# Reading a nanobody interface on a bacterial AraC-family regulator

The target, a bacterial transcriptional regulator of the AraC family or possibly one domain of it: MSCYSADSHAARIARVLLDELAEMPRERFNLPISDHPKIRAIADALAARPSDRSTLSDWAKRVAMSDRSLARLLVRETGLTFGRWRQQLHLVVALRDLASGEAVQNVAAELGYDSVNAFITMFKKAVGSTPAQYFVRRNAPTR

The starting binder, a nanobody of 113 residues: QVQLQESGGGLVQPGGSLRLSCAASGTINPGDFLGWYRQAPGKERELVASISNRGTGAYAESVEGRFTISRDNVKNTLYLQMNSLKPEDTAMYYCRDFDTGSWGQGTQVTVSS

Co-folded model of the target and the binder:
Amino acid sequence: MSCYSADSHAARIARVLLDELAEMPRERFNLPISDHPKIRAIADALAARPSDRSTLSDWAKRVAMSDRSLARLLVRETGLTFGRWRQQLHLVVALRDLASGEAVQNVAAELGYDSVNAFITMFKKAVGSTPAQYFVRRNAPTR
Amino acid sequence: QVQLQESGGGLVQPGGSLRLSCAASGTINPGDFLGWYRQAPGKERELVASISNRGTGAYAESVEGRFTISRDNVKNTLYLQMNSLKPEDTAMYYCRDFDTGSWGQGTQVTVSS
Repeated sequence: MSCYSADSHAARIARVLLDELAEMPRERFNLPISDHPKIRAIADALAARPSDRSTLSDWAKRVAMSDRSLARLLVRETGLTFGRWRQQLHLVVALRDLASGEAVQNVAAELGYDSVNAFITMFKKAVGSTPAQYFVRRNAPTR
Repeated sequence: QVQLQESGGGLVQPGGSLRLSCAASGTINPGDFLGWYRQAPGKERELVASISNRGTGAYAESVEGRFTISRDNVKNTLYLQMNSLKPEDTAMYYCRDFDTGSWGQGTQVTVSS
């Protein structure tokens, strides 16, 4: 995909998105990035297949940790529980794909939401506006 | 479905090295999370190492520092470099694609004087 490291590329994308969201409360948007190899491996996998519904326990087994150790590591490295951490990764993926022109229903399906409305509700709660409201200027620049 | 085939096992003395390969006969999804498991006689199959599509590896404590997992997405091949081998590393080694649930058939590694 990229000639860069995943951390460098993801950090640049996140910074651009944060600049575009400057009017929003910053405490609603945390970057789910860590230098810890086991957390990075899970983040890479979730970014590649965001609809993956594997549990904390499933991921712990995949990175050779106990459930408790992974839960503690994740909070230490990111400040978030697994469920909230995955939701933030979903938000980063959604912002990236919507900014690239993906249709809202396709993004909702990619992230594994049962309905477009469920995705829109999550997005609005996190971002403060619907995807359509946020991206209308980006998808139709004129004059 | 992807068929996985391991190779590179064998008999080696303690302190020796082996390199395992796992080749896919089909197409591996670029996002697949891959890993190596092992099963010693009388024991449960255990994860040895895993690797993300971006090449980020994670290791069991028992092999960290001695084993290195890597992948070549162009050749669709997963590798496990095993250095400083111990008798405790004796096992049947399996590769796995976590996203499809596929397993290989296994390759035997025996570490014995």

The site was mostly helical. One stretch of the target supplied P37, K38, R40, A41, D44, A45 and A48, another supplied W59, K61, R62 and V63, and loops added R49, D52 and A64.

On the binder, numbered sequentially and not by an antibody scheme, CDR2 lay along the first stretch and reached the second, while F33 of CDR1 spanned both. Framework residue L47 rested against target R62, V63 and A64, and CDR3 met R62 and R49.

All structures and binding outcomes here came from computation, and none was measured. A script chose each mutation and applied it to the best design so far, which we will call the incumbent.

## 1. F98L

With F98L in CDR3, the binder's predicted affinity fell sharply. F98 had lain against target R62, whereas the leucine variant yielded no reliable model of the complex. An aromatic ring offers arginine a broad, flat face that leucine cannot reproduce, which may explain the loss. The starting design remained the incumbent.

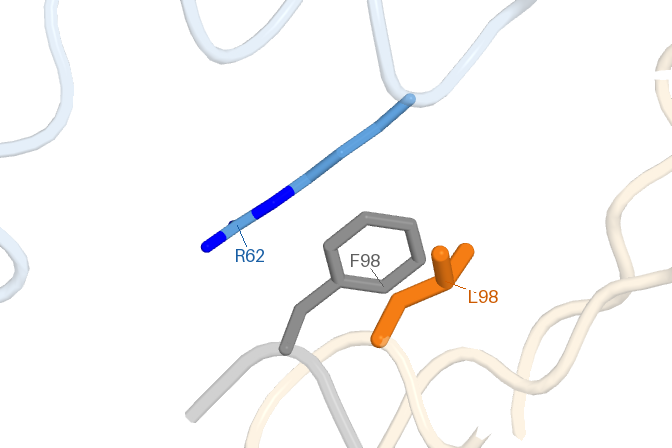
F98L beside target R62, with the old side chain in gray, the new one in orange and target residues in blue. In every panel, a dashed line is a polar contact in that particular model; the text goes by what most predictions agree on, which may be fewer bonds.

## 2. R54V

R54V probably impaired binding, and severely. Binder R54, in CDR2, had rested against target D44, but with valine the complex could not be modelled with confidence. Valine is short, nonpolar and branched close to the backbone, so it may have suited neither the loop nor its acidic neighbor. The mutation was dropped.

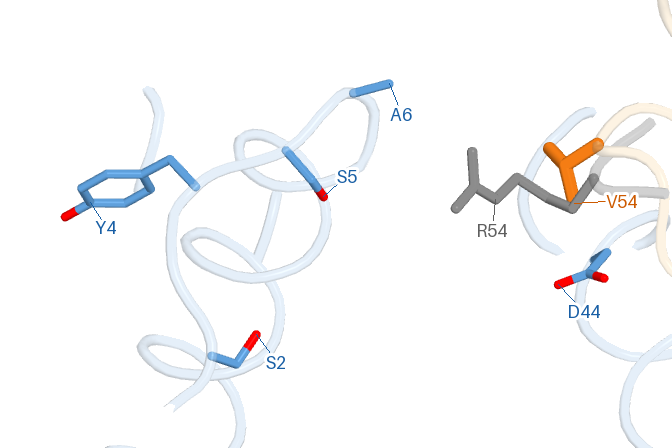
R54V with target S2, Y4, S5, A6 and D44.

## 3. R54Q

For the R54Q variant, the modelled interface bound better. Glutamine touched target D44 just as arginine had, so the contacts alone did not explain the gain.

Still, we can infer that the position did not need a positive charge, even beside an aspartate. Glutamine and arginine share a flexible stem and a polar tip, both of which valine lacks. R54Q was carried forward in the new incumbent.

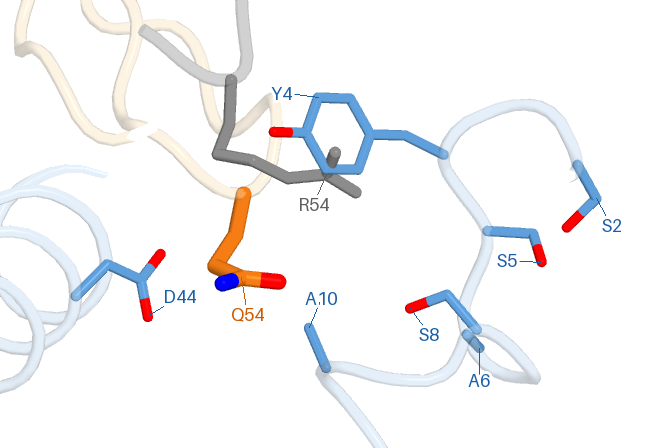
R54Q with target S2, Y4, S5, A6, S8, A10 and D44.

## 4. D32N

The D32N mutant showed diminished binding in the prediction. In the incumbent, D32 of CDR1 formed a salt bridge with target R49. Asparagine kept no consistent contact with the target, and binder N53 also lost touch with target D44.

Since asparagine preserves the shape of aspartate while removing its charge, the charge was probably what mattered. D32 stayed.

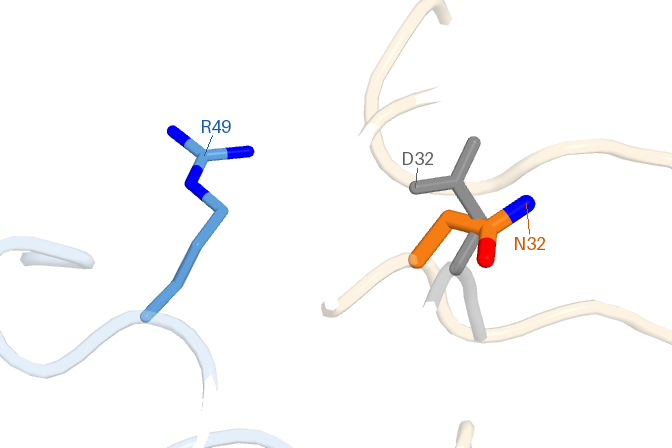
D32N beside target R49.

## 5. D99N

The computed consequence of D99N for complex formation was a loss. D99, in CDR3, had leaned on target R49 and formed a salt bridge with it, while sitting near the like charge of target D52. Asparagine still touched R49, but both charge interactions disappeared.

Apparently the attraction was worth more than relief from the repulsion. The incumbent kept both of its acidic partners for R49.

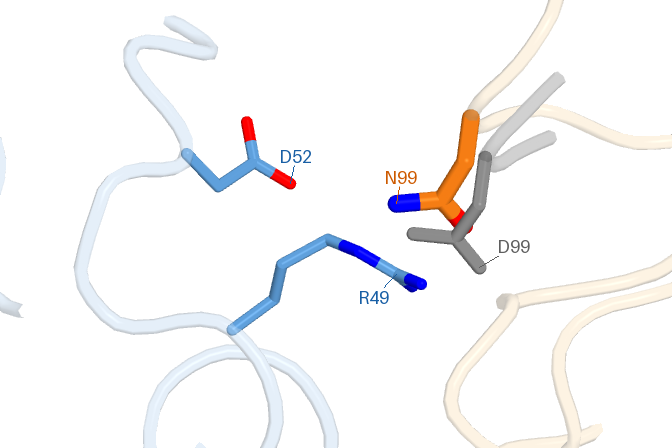
D99N with target R49 and D52.

## 6. G55D

G55D left the binder's predicted hold far looser than the incumbent's. G55, in CDR2, had made no lasting contact with the target, yet aspartate there left the binder without a dependable placement.

No lost contact accounted for this. Glycine may have allowed a turn that other residues find difficult, or the added charge may have been unwelcome in a loop facing target D44. The glycine was retained.

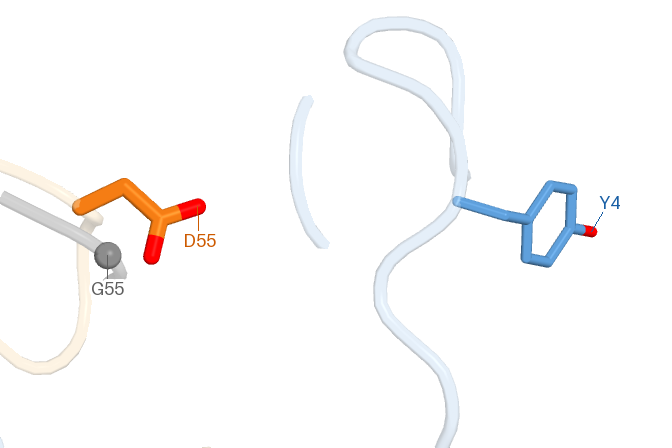
G55D with target Y4.

## 7. G31K

When the binder carried G31K, its predicted affinity rose greatly. Glycine at this CDR1 position had only grazed target A48. Lysine settled against A48 and made a backbone hydrogen bond to target R49. Elsewhere, binder T56 regained a contact with target R40 that it had made in the starting design.

The hydrocarbon stem of lysine plausibly covered the small alanine surface, and replacing glycine may also have steadied the loop. No salt bridge to the lysine appeared. G31K joined R54Q in the incumbent.

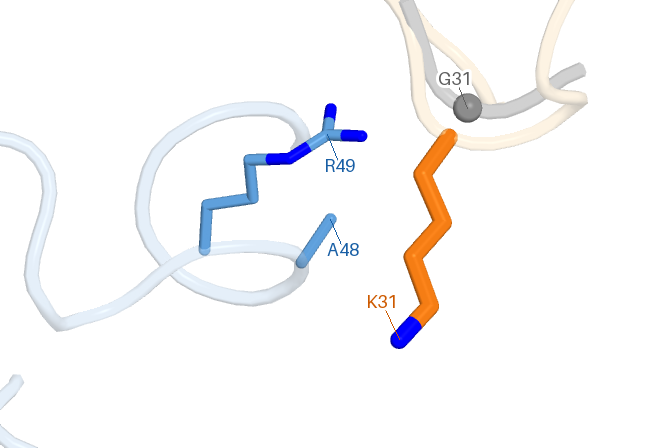
G31K with target A48 and R49.

## 8. S52L

S52L probably weakened binding a great deal. S52, in CDR2, had fitted against target A41 and D44 and hydrogen-bonded to D44. The leucine variant gave no trustworthy arrangement of the complex.

Leucine removed the hydroxyl and added bulk close to the target helix. Either could have done the damage, and this variant could not separate them. Serine stayed.

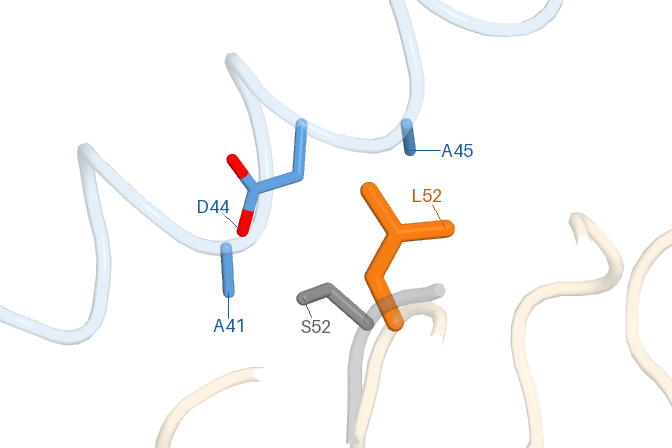
S52L, laid onto the earlier design's pose, with target A41, D44 and A45.

## 9. G57N

For the G57N variant, the interface was predicted to bind far worse. At this CDR2 position, glycine and asparagine alike only brushed target P37. Binder N53 even gained hydrogen bonds to the backbone of target D44 and A45.

The contacts therefore did not explain the result, and added hydrogen bonds proved no guarantee of a better design. The incumbent stood.

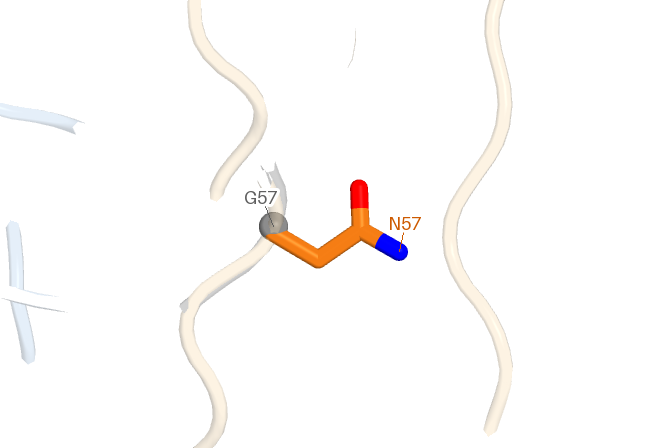
G57N, with no target residue close enough to be drawn.

## 10. N53D

In the N53D mutant, computed binding was greatly diminished. N53, in CDR2, had lain against target D44, and with aspartate no convincing complex emerged.

The shape barely changed, so the likely cause was a negative charge placed beside another. Acidic side chains had suited target R49, but this part of the site had different chemistry. N53 was kept.

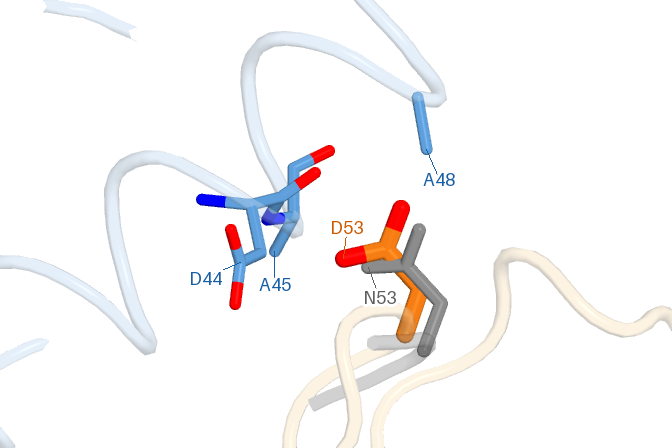
N53D, laid onto the earlier design's pose, with target D44, A45 and A48.

## 11. G57L

G57L brought a large predicted loss in complex formation. Where glycine had skimmed target P37, leucine left the binder's position uncertain.

A polar and a nonpolar replacement had now both fared badly here. That suggested a need for glycine itself, perhaps for its backbone freedom or its small size. G57 remained.

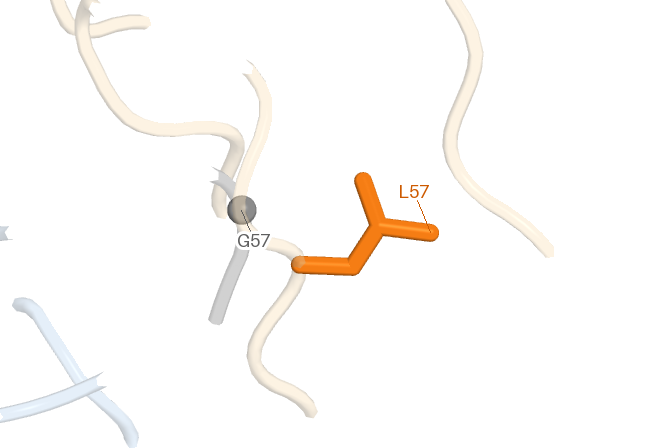
G57L, with no target residue near enough to be shown.

## 12. S50G

S50G left the modelled hold on the target about as it was. S50, in CDR2, had hydrogen-bonded to the backbone of target R62, which glycine hardly reached. Meanwhile, binder N53 gained a hydrogen bond to the backbone of target A45.

Either the serine's bond contributed little or the new one made up for it. With no clear gain, the incumbent was unchanged.

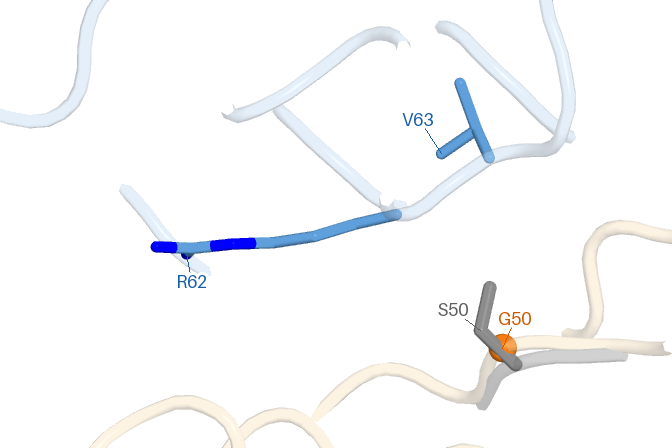
S50G with target R62 and V63.

## 13. K31V

With K31V in the binder, predicted affinity held roughly steady. Valine still sat against target A48, although the backbone hydrogen bond to target R49 was gone.

Neither that bond nor lysine's charge therefore seemed essential, and contact with A48 became the likelier source of the earlier gain. The incumbent kept lysine.

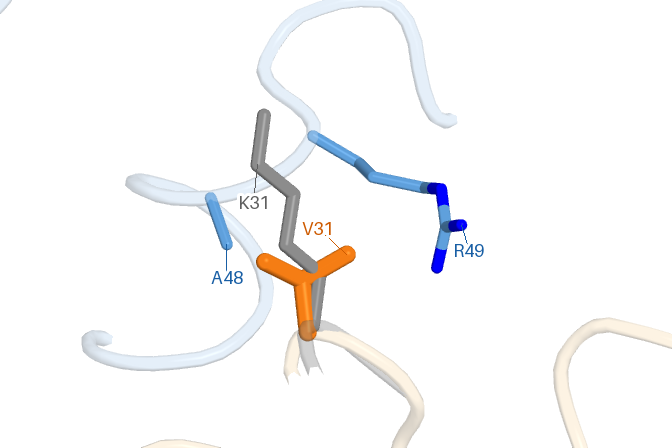
K31V with target A48 and R49.

## 14. S50T

S50T probably impaired binding substantially. Threonine lost serine's hydrogen bond to the backbone of target R62 and made only glancing contact with that residue. Binder N53 also lost its contact with target D44, and binder Y59 lost its backbone hydrogen bond to target K38.

Glycine had given up the same bond to R62 at little cost, so the better suspect was threonine's extra methyl group, which may have crowded the interface and shifted CDR2. S50 stayed.

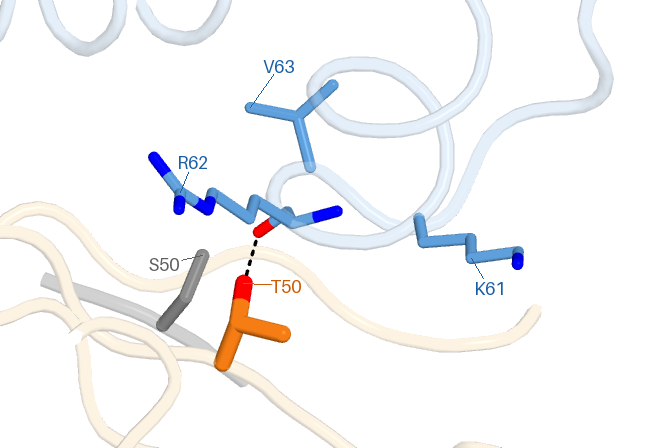
S50T with target K61, R62 and V63.

## 15. K31L

For the K31L variant, the interface was expected to bind much as before. Leucine preserved both the contact with target A48 and the backbone hydrogen bond to target R49.

Lysine, valine and leucine thus performed alike, consistent with a position that benefited from some hydrocarbon against A48 and was tolerant about its shape. Lysine remained.

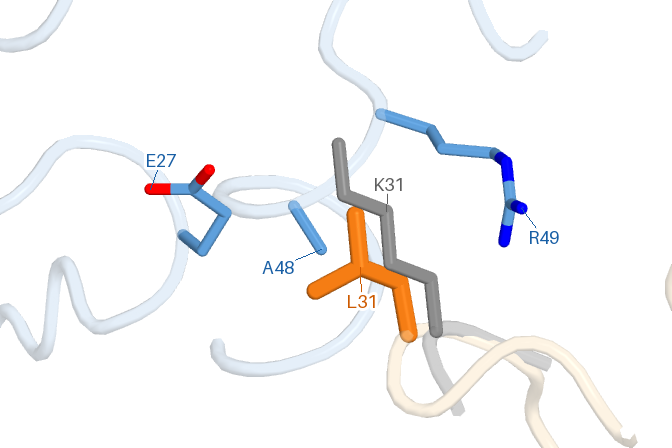
K31L with target E27, A48 and R49.

## What this target wants from a binder

The best design overall carried G31K and R54Q. It was predicted to bind far better than the start, and its interface was modelled with confidence.

Its sequence: QVQLQESGGGLVQPGGSLRLSCAASGTINPKDFLGWYRQAPGKERELVASISNQGTGAYAESVEGRFTISRDNVKNTLYLQMNSLKPEDTAMYYCRDFDTGSWGQGTQVTVSS

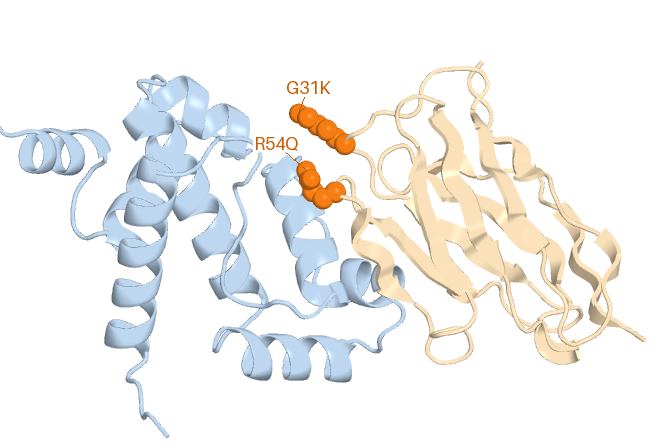
The whole final complex, with the target in pale blue, the binder in pale orange and the side chains that differ from the start as orange spheres.

Around target A48 and R49, the predictions favored a side chain at binder position 31 able to cover A48, whether lysine, valine or leucine. They also favored negative charges at binder positions 32 and 99 to pair with R49, despite nearby target D52.

Around target D44, they favored neutral, polar CDR2 residues: a small serine at 52, asparagine at 53 and glutamine at 54. Binder T56 also hydrogen-bonded to D44, though it was never varied.

At target R62, they favored aromatic F98 over leucine, and a very small residue, serine or glycine, at binder position 50. Binder F33, L47, A58 and Y59 completed the modelled interface, but their preferences went untested.

The predictions argued against neutralizing either partner of R49, adding an acid at 53 or 55, enlarging 50 or 52, and placing valine at 54. They also favored keeping the glycines at 55 and 57, which hardly met the target yet tolerated none of the replacements tried.